The starting design was an antibody Fv, modelled against an N-acetylmuramoyl-L-alanine amidase from Veillonellaceae.

Target sequence: MAIGSLAVLPSLVPTLVRAASNETIVSEPHIVPTNLKFTETLIPRKITNLIIVHHVGGTDRDVSAAEIHQWHLANGWAGIGYHFLIHKNGMIEQGRPLYAIGAHCYGYNQTSVGICSAGDFDISFPTKNQIDSASHLIAYLCQKYGLKPDSRTVLGHRDLNQTECPGQNYYSQLEALRKKTAYFL

Starting design: VH: QVQLQESGAELMKPGASVKLSCKTSGYIFKYKFMEWLKQRPGHGLEWVGEINPYNGNTKYNEKFKGRATFTADTSSNMAYMQLSSLTTEDSAIYYCARMARELDRAITYWGQGTSVTVSS VL: DIVMTQSPSSLSVSAGEKVTLSCKSSQSLAAKIGPYNFLAWYQQKPGQAPKLLIYGASYRYSGVPDRFTGSGSGTDFTLTISSVQAEDLAVYYCQNTRTEPPTFGAGTKLELK

A model of the two together, with the target as the first chain:
């Protein structure tokens, strides 16, 4: 048991990882854990090549992951289908565990991470804190999965399905979001 | 431990109606759609439709629309399919089944099937 | 509706042989982006309900033996059993999982000599 501080103390491990990861290290943003109970054994996602952004839509309220969980249960899913929920103040709640196939974008759940921001961005705008948190989270995920943040890897729900999600006021900022994400990398 | 137990075989005459039942256990019934499928011997499977027990919403394959009716009773964990105006073409094995929505429309649990025979 | 066509309709083989079953769809089952294909395979043993074998054209469902391999894309799909065993006597169905209604092939009956 005498190794506790060695490799990890270098919480400076970032230095070693930076050398191995070719320049930059994007720290994991703070993600508030949830204790959501899923009604099925979740299925591991084998490949991640897409990050898909969403809004809640239908309500501009700052809804919780637990509320979305109940809505998705009522619609036959195992629970919340997004992997992350970004509140209006920028707080990131854990949704569906990151290892699992999501339930947020028909036909693409098997290969994507879903990031939802609370609000209805057909009528309001994502807050600065939501955009800041989204860019940080996406940069972290791009580093984790070996992705470059561009129009082939970071998409809005409407790019892939017949929907207005993530709302025009968020969607119109998507290229700026990709550039902001790349700045972390 | 998911179990779907279907009702017993039915012998029917043309023009009659039949009501099939599916008793569920081992999961939270109201949170999963129930699928119904038809299998004629030597012919493949046909999707009849589905019900969401949470709110009672239904979808029917157009081929069966107007003749099939699904209901669900969340207090007893029972799903039902009624099929009216029976013909000999309705002679088949009928399954209740549970779709895995995370696997798109793949079906992960099946009842044992109910044989319906329609003859004059 | 997407028509699913399976061939052959039946097949007789000896235990230990490799078999390949064909499934073709009248429209592409490929995702617009990425490698995913919306196809499932089922095994139905005599007197039993179907069981899911493969989803996404190539992913084995939980508990499915390694001898079962799904492959193909677009409109052409195969199920391969690398070394047929006695318990593999069944009818095999493919299913379109992309569209509503979900549609099935007529099946391939696998028999042992």
């Amino acid at each position: 048991m005498a190794i506790g501080s060695l490799a990890v103390l270098p919480s400076l491990v970032p230095t070693l990882v930076r050398a191995a990861s070719n320049e930059t290290i994007v720290s994991e943003p703070h993600i508030v854990p949830t204790n959501l109970k899923f009604t099925e054994t979740l299925i591991p996602r084998k490949i991640t090549n897409l990050i898909i952004v969403h809004h809640v839509g239908g309500t501009d309220r700052d809804v919780s992951a637990a509320e979305i969980h109940q809505w998705h249960l009522a619609n036959g899913w195992a629970g919340i289908g997004y992997h992350f929920l970004i509140h209006k103040n920028g707080m990131i709640e854990q949704g569906r565990p990151l290892y699992a196939i999501g339930a947020h974008c028909y036909g693409y759940n098997q290969t994507s991470v879903g990031i939802c921001s609370a609000g209805d961005f057909d009528i309001s705008f994502p807050t600065k804190n939501q955009i800041d948190s989204a860019s940080h989270l996406i940069a972290y995920l791009c580093q984790k999965y070996g992705l470059k943040p561009d129009s082939r890897t970071v998409l809005g729900h409407r790019d892939l399905n017949q929907t207005e999600c993530p709302g025009q006021n968020y969607y119109s900022q998507l290229e700026a979001l990709r550039k902001k994400t790349a700045y972390f990398l | 431990q998911v179990q779907l137990q279907e009702s017993g075989a039915e012998l029917m005459k043309p023009g009659a109606s039949v009501k099939l039942s599916c008793k569920t256990s081992g999961y939270i019934f109201k949170y999963k759609f129930m699928e119904w499928l038809k299998q004629r011997p030597g012919h493949g499977l046909e999707w009849v439709g589905e019900i969401n027990p949470y709110n009672g919403n239904t979808k029917y394959n157009e081929k069966f629309k107007g003749r099939a009716t699904f209901t669900a009773d969340t207090s007893s964990n029972m799903a039902y399919m009624q099929l009216s105006s029976l013909t000999t073409e309705d002679s088949a094995i009928y399954y209740c089944a549970r779709m895995a929505r995370e696997l798109d429309r793949a079906i992960t649990y099946w009842g044992q099937g109910t044989s319906v025979t329609v003859s004059s | 509706d997407i028509v699913m066509t399976q061939s052959p309709s039946s097949l007789s083989v000896s235990a230990g042989e490799k078999v390949t079953l064909s499934c073709k769809s009248s429209q592409s089952l490929a995702a617009k982006i990425g490698p995913y294909n919306f196809l499932a395979w089922y095994q139905q043993k005599p007197g039993q309900a179907p069981k899911l074998l493969i989803y996404g054209a190539s992913y084995r469902y939980s508990g499915v033996p390694d001898r079962f391999t799904g492959s193909g894309s677009g409109t052409d799909f195969t199920l391969t059993i690398s070394s047929v065993q006695a318990e593999d006597l069944a009818v095999y169905y493919c299913q379109n999982t992309r569209t509503e209604p979900p549609t099935f092939g007529a099946g391939t009956k696998l028999e042992l000599k």

Numbering runs sequentially along each chain. Binder residues are labelled VH or VL, and all others belong to the target. Structures and outcomes alike came from computation, with nothing measured by experiment.

CDR-H1 and CDR-H2 lay along a target helix, with VH Tyr31 on Leu73, VH Tyr54 on Ala74 and VH Phe33 on Asn75 and the adjoining Gly76. VH Lys32 and VH Arg98 formed salt bridges with Glu40. CDR-H3 reached among the neighbouring loops, pairing VH Glu102 with Arg96 and resting VH Leu103 on Ile43. CDR-L1 covered the loop from Tyr106 to Gln110. This design was the first reference, the best so far against which each mutant was compared.

The binder with VH R101K was predicted to bind more strongly than the reference. In CDR-H3, the arginine had hydrogen-bonded to the Asn75 backbone and lain against Gly76 and Trp77. Lysine kept all this and also bonded to the Asn75 side chain, although VH Glu102 lost a backbone hydrogen bond to Gln110. The compact amine may have suited this helix end better than a broad guanidinium. This mutant became the reference.

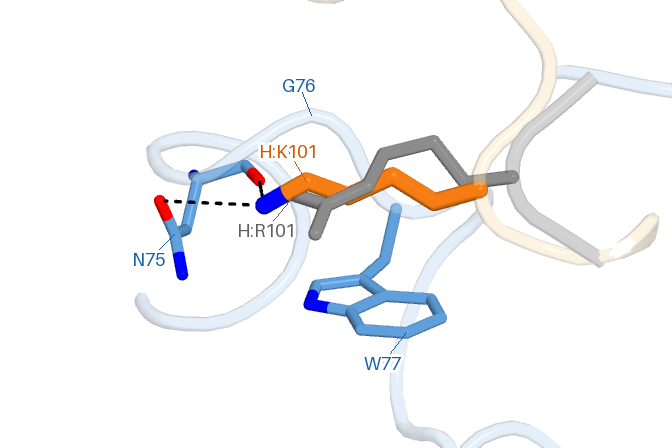
VH R101K beside Asn75, Gly76 and Trp77, with the old side chain gray, the new one orange and the target's residues blue. Here and below, any dashes link polar atoms that lie close in one sampled model; the text counts only contacts that most of the models share.

Predicted affinity after VH L103Y/VL T97A stood far below that of the reference. The tyrosine touched Ile101 as well as Ile43, but VH Lys101 lost its hold on Asn75 and Gly76, suggesting that the larger ring disturbed CDR-H3. In CDR-L3, alanine preserved the threonine's backbone hydrogen bond to Tyr106. That pointed toward the tyrosine as the cause, without isolating it.

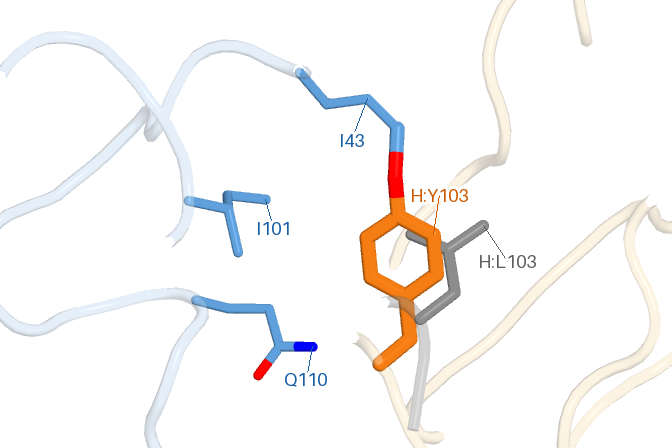
VH L103Y with Ile43, Ile101 and Gln110.

The computed binding outcome for VH R98V was a wash. Valine could not replace the CDR-H3 arginine's salt bridge to Glu40, and VH Lys32 lost its hydrogen bond to Thr39. However, VH Glu102 no longer sat close to the like-charged Glu40, which may have offset those losses. The reference kept its arginine.

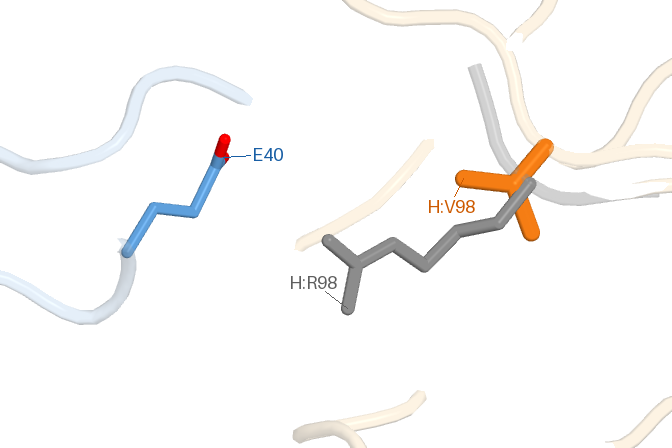
VH R98V with Glu40.

VL A31V/T99N made predicted binding stronger. In CDR-L1, the alanine had touched only Tyr108, whereas valine covered Gly107 too. Glycine leaves the backbone exposed, so a branched nonpolar group can fit closely against it. Neither residue at VL position 99 made a lasting target contact, leaving valine the likelier, though unproven, contributor. Both mutations were carried forward.

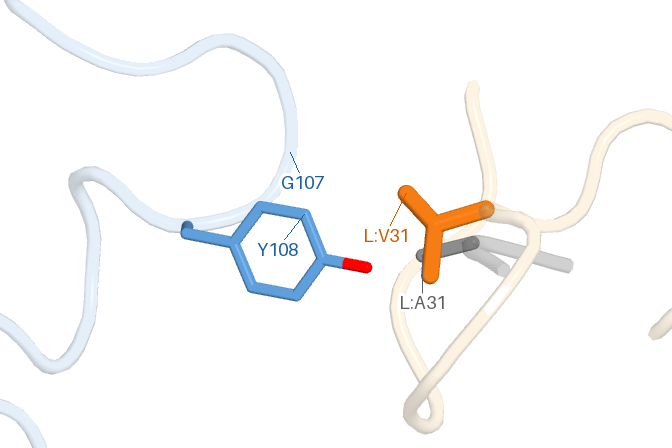
VL A31V against Gly107 and Tyr108.

The VL Y55P mutant, modelled with the target, appeared to be a weaker binder. This framework tyrosine had only grazed Ile43 and Gln110, and proline made no stable contact, while VL Lys32 gained a backbone hydrogen bond to Tyr108. Such small changes hardly explained the decline. The ring may have helped support the nearby binding loops.

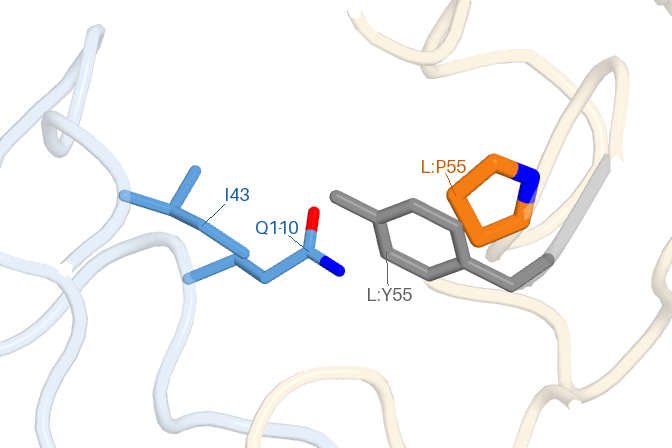
VL Y55P with Ile43 and Gln110.

The binder with VH N52H/VL F38N was expected to bind more weakly than the reference. Histidine lost the CDR-H2 asparagine's hydrogen bond to the Ala74 backbone, and the new CDR-L1 asparagine lost the phenylalanine's packing on Tyr106 and Gly107. The pose shifted, moving VH Tyr31 from Leu73 to Ala74 and VH Lys32 from Thr39 toward Gly76. Either mutation could have been responsible.

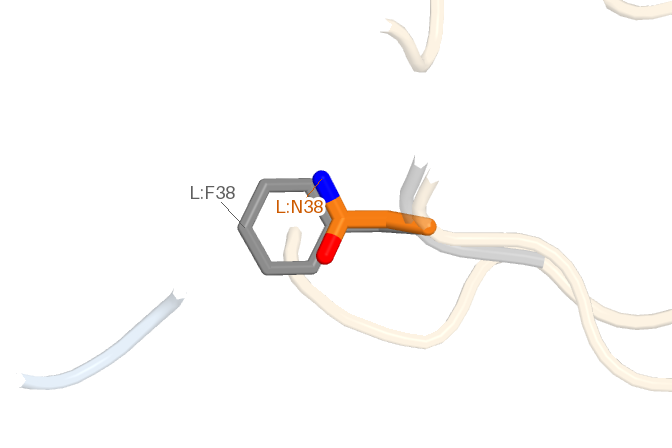
VL F38N, with the old binder laid onto the new pose and no target residue near enough to draw.

Computed affinity after VH Y31L/VL V31A fell far below that of the reference. Leucine still met Leu73, as the tyrosine had, while the return to alanine gave up Gly107. These modest changes did not account for so large a drop, and the two mutations' shares could not be separated.

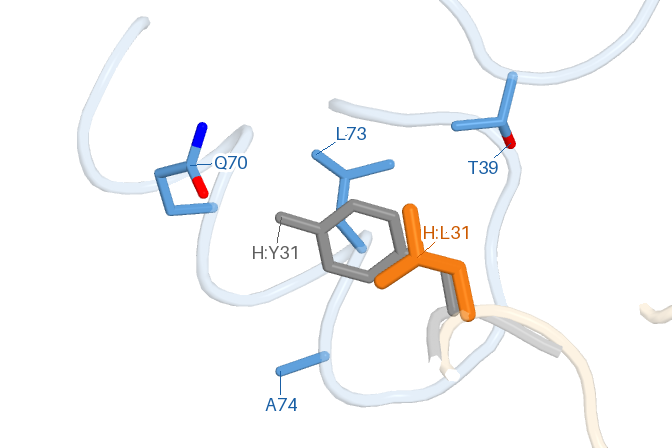
VH Y31L with Thr39, Gln70, Leu73 and Ala74.

For VL F38R, the predicted binding outcome was a loss. Arginine touched Tyr106 and hydrogen-bonded to it, but no longer covered Gly107. Elsewhere, VH Tyr31 gained a hydrogen bond to Gln70 and VH Lys32 settled against Thr39, yet these were not enough. A flat, nonpolar ring probably matched this loop better than a flexible, charged chain.

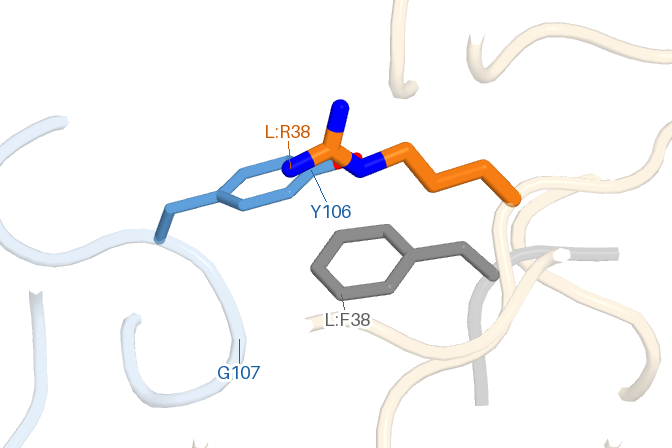
VL F38R beside Tyr106 and Gly107.

VH Y54R made modelled binding much weaker. Arginine rested on Ala74 just as tyrosine had, and VH Arg105 newly touched Tyr106, so the contacts offered little explanation. One possibility is that alanine's methyl group suited an aromatic face and gave the new charge nothing to pair with.

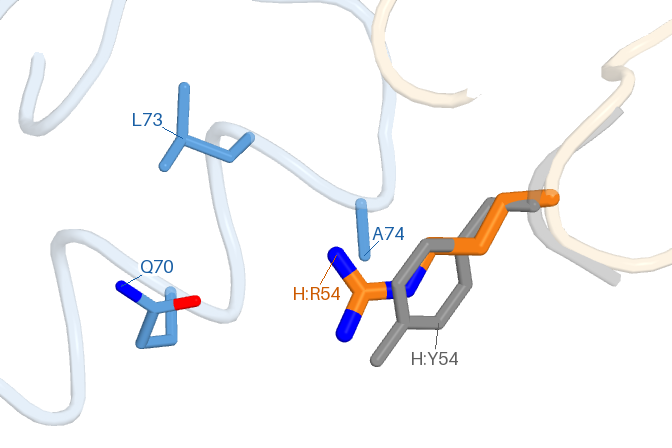
VH Y54R with Gln70, Leu73 and Ala74.

The VH E102D mutant, modelled in the complex, seemed a stronger binder. Aspartate retained the glutamate's salt bridge to Arg96, its packing on Ala78 and its hydrogen bond to that residue's backbone, while giving up Trp77. VH Tyr31 also gained a hydrogen bond to Gln70. The shorter side chain may have held the same polar partners with less flexibility to lose. This mutant became the reference.

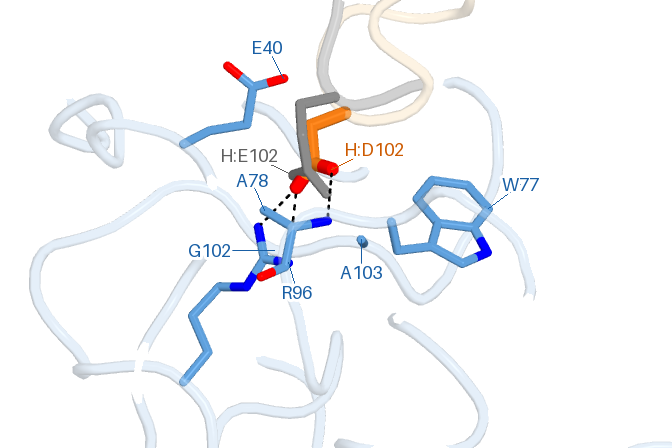
VH E102D among Glu40, Trp77, Ala78 and Arg96.

The binder with VH Y31F/D102S was predicted to be far weaker than the reference. Phenylalanine stayed on Thr39 and Leu73 but lacked the hydroxyl that had bonded to Gln70. Serine lost both Arg96 and Ala78, making only a backbone hydrogen bond to Gln110. VH Lys101 also released the Asn75 side chain, and new hydrogen bonds from VH Asp104 to Tyr106 and Gly107 did not compensate. Removing the acid was plausibly the larger cost, though it was not tested alone.

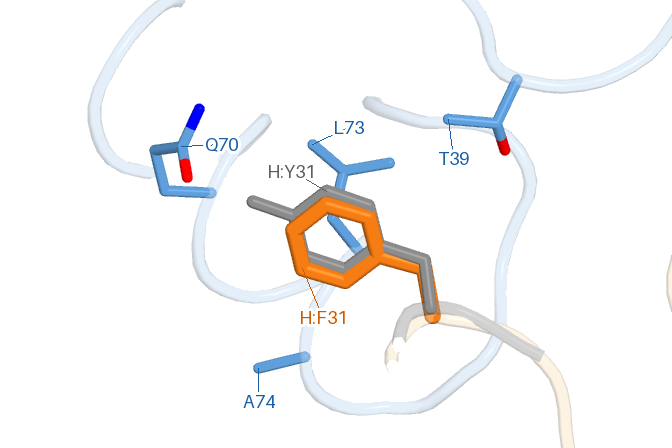
VH Y31F with Thr39, Gln70, Leu73 and Ala74.

Expected affinity after VL V31S stood below that of the reference. Where valine had covered Gly107 and Tyr108, the smaller, polar serine merely brushed Tyr108. This single mutation showed that the position mattered in the model, and agreed with the alanine comparisons in suggesting a preference for some nonpolar bulk.

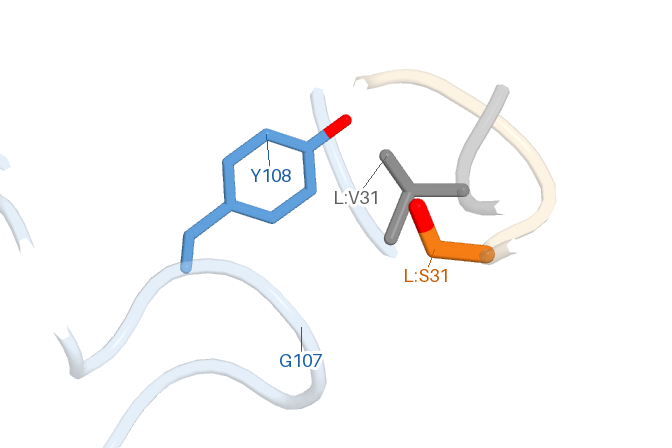
VL V31S beside Gly107 and Tyr108.

The modelled binding outcome for VL F38V/Y55I was a loss. Valine scarcely reached Tyr106 and left Gly107, while isoleucine kept only a faint touch on Gln110. VL Tyr36 gained a hydrogen bond to Gln110, but that was insufficient. As in the earlier mutants at these positions, removing a ring went with a decline, suggesting that reach and shape mattered beyond hydrophobicity.

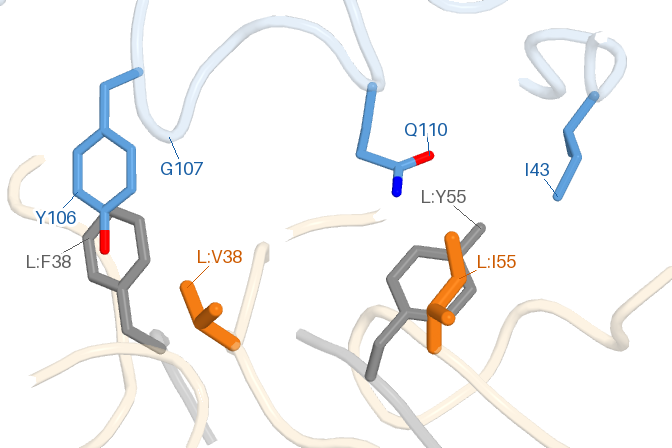
VL F38V/Y55I with Ile43, Tyr106, Gly107 and Gln110.

VH Y31L/Y54Q made computed binding weaker. Leucine held Leu73 but lost the tyrosine's contacts with Thr39 and Gln70. Glutamine only skimmed Ala74, and nearby VH Asn52 lost its hydrogen bond to the Ala74 backbone. Together the smaller side chains seemed to loosen the grip on the helix, with neither clearly to blame.

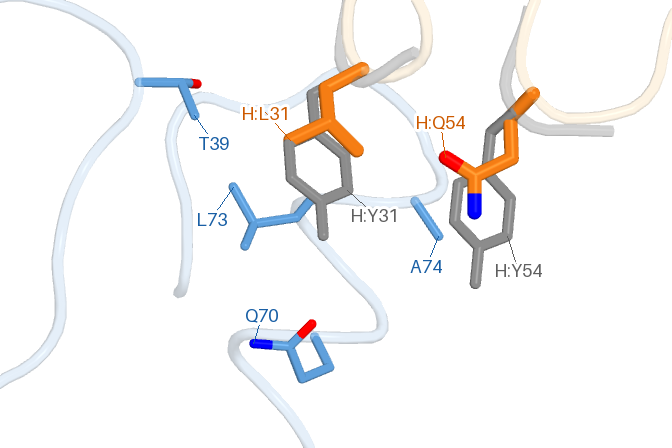
VH Y31L/Y54Q with Thr39, Gln70, Leu73 and Ala74.

The VH L103W mutant, modelled with the target, appeared to be a far weaker binder. Tryptophan still touched Ile43, and VH Asp102 gained contacts with Trp77 and Ala103, but VH Lys101 lost Asn75 and Gly76. The same loss had accompanied tyrosine here, supporting the inference that a bulky ring pushed CDR-H3 out of place.

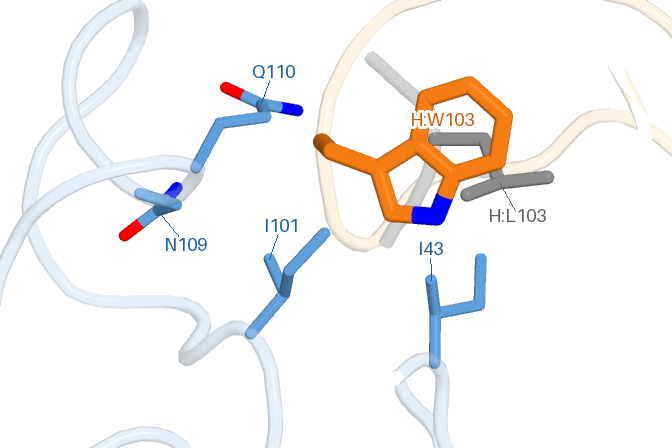
VH L103W with Ile43, Ile101, Asn109 and Gln110.

The best design overall therefore carried VH R101K/E102D and VL A31V/T99N. It had a confidently modelled interface and was predicted to bind far more strongly than the starting design.

Final design: VH: QVQLQESGAELMKPGASVKLSCKTSGYIFKYKFMEWLKQRPGHGLEWVGEINPYNGNTKYNEKFKGRATFTADTSSNMAYMQLSSLTTEDSAIYYCARMAKDLDRAITYWGQGTSVTVSS VL: DIVMTQSPSSLSVSAGEKVTLSCKSSQSLAVKIGPYNFLAWYQQKPGQAPKLLIYGASYRYSGVPDRFTGSGSGTDFTLTISSVQAEDLAVYYCQNTRNEPPTFGAGTKLELK

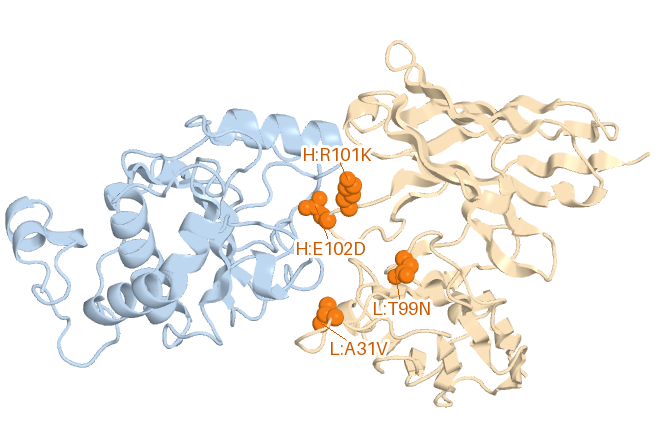
The final complex, with the target pale blue, the binder pale orange and side chains that differ from the start as orange spheres.

For this target, the predictions favored a closely fitted CDR-H3: lysine at VH 101 for Asn75, a short acid at VH 102 for Arg96 and the Ala78 backbone, and leucine at VH 103 against Ile43. The salt bridge from VH Arg98 to Glu40 looked dispensable. Along the helix, they favored keeping VH Tyr31, VH Asn52 and VH Tyr54, though only the last was changed alone. The loop from Tyr106 to Tyr108 was best served by nonpolar cover from VL Val31 and VL Phe38, with VL Tyr55 retained nearby. The models argued against bulky aromatics at VH 103, removing the acid at VH 102, shrinking VL 31, and trading the rings at VH 54 or VL 38 for charged or smaller side chains.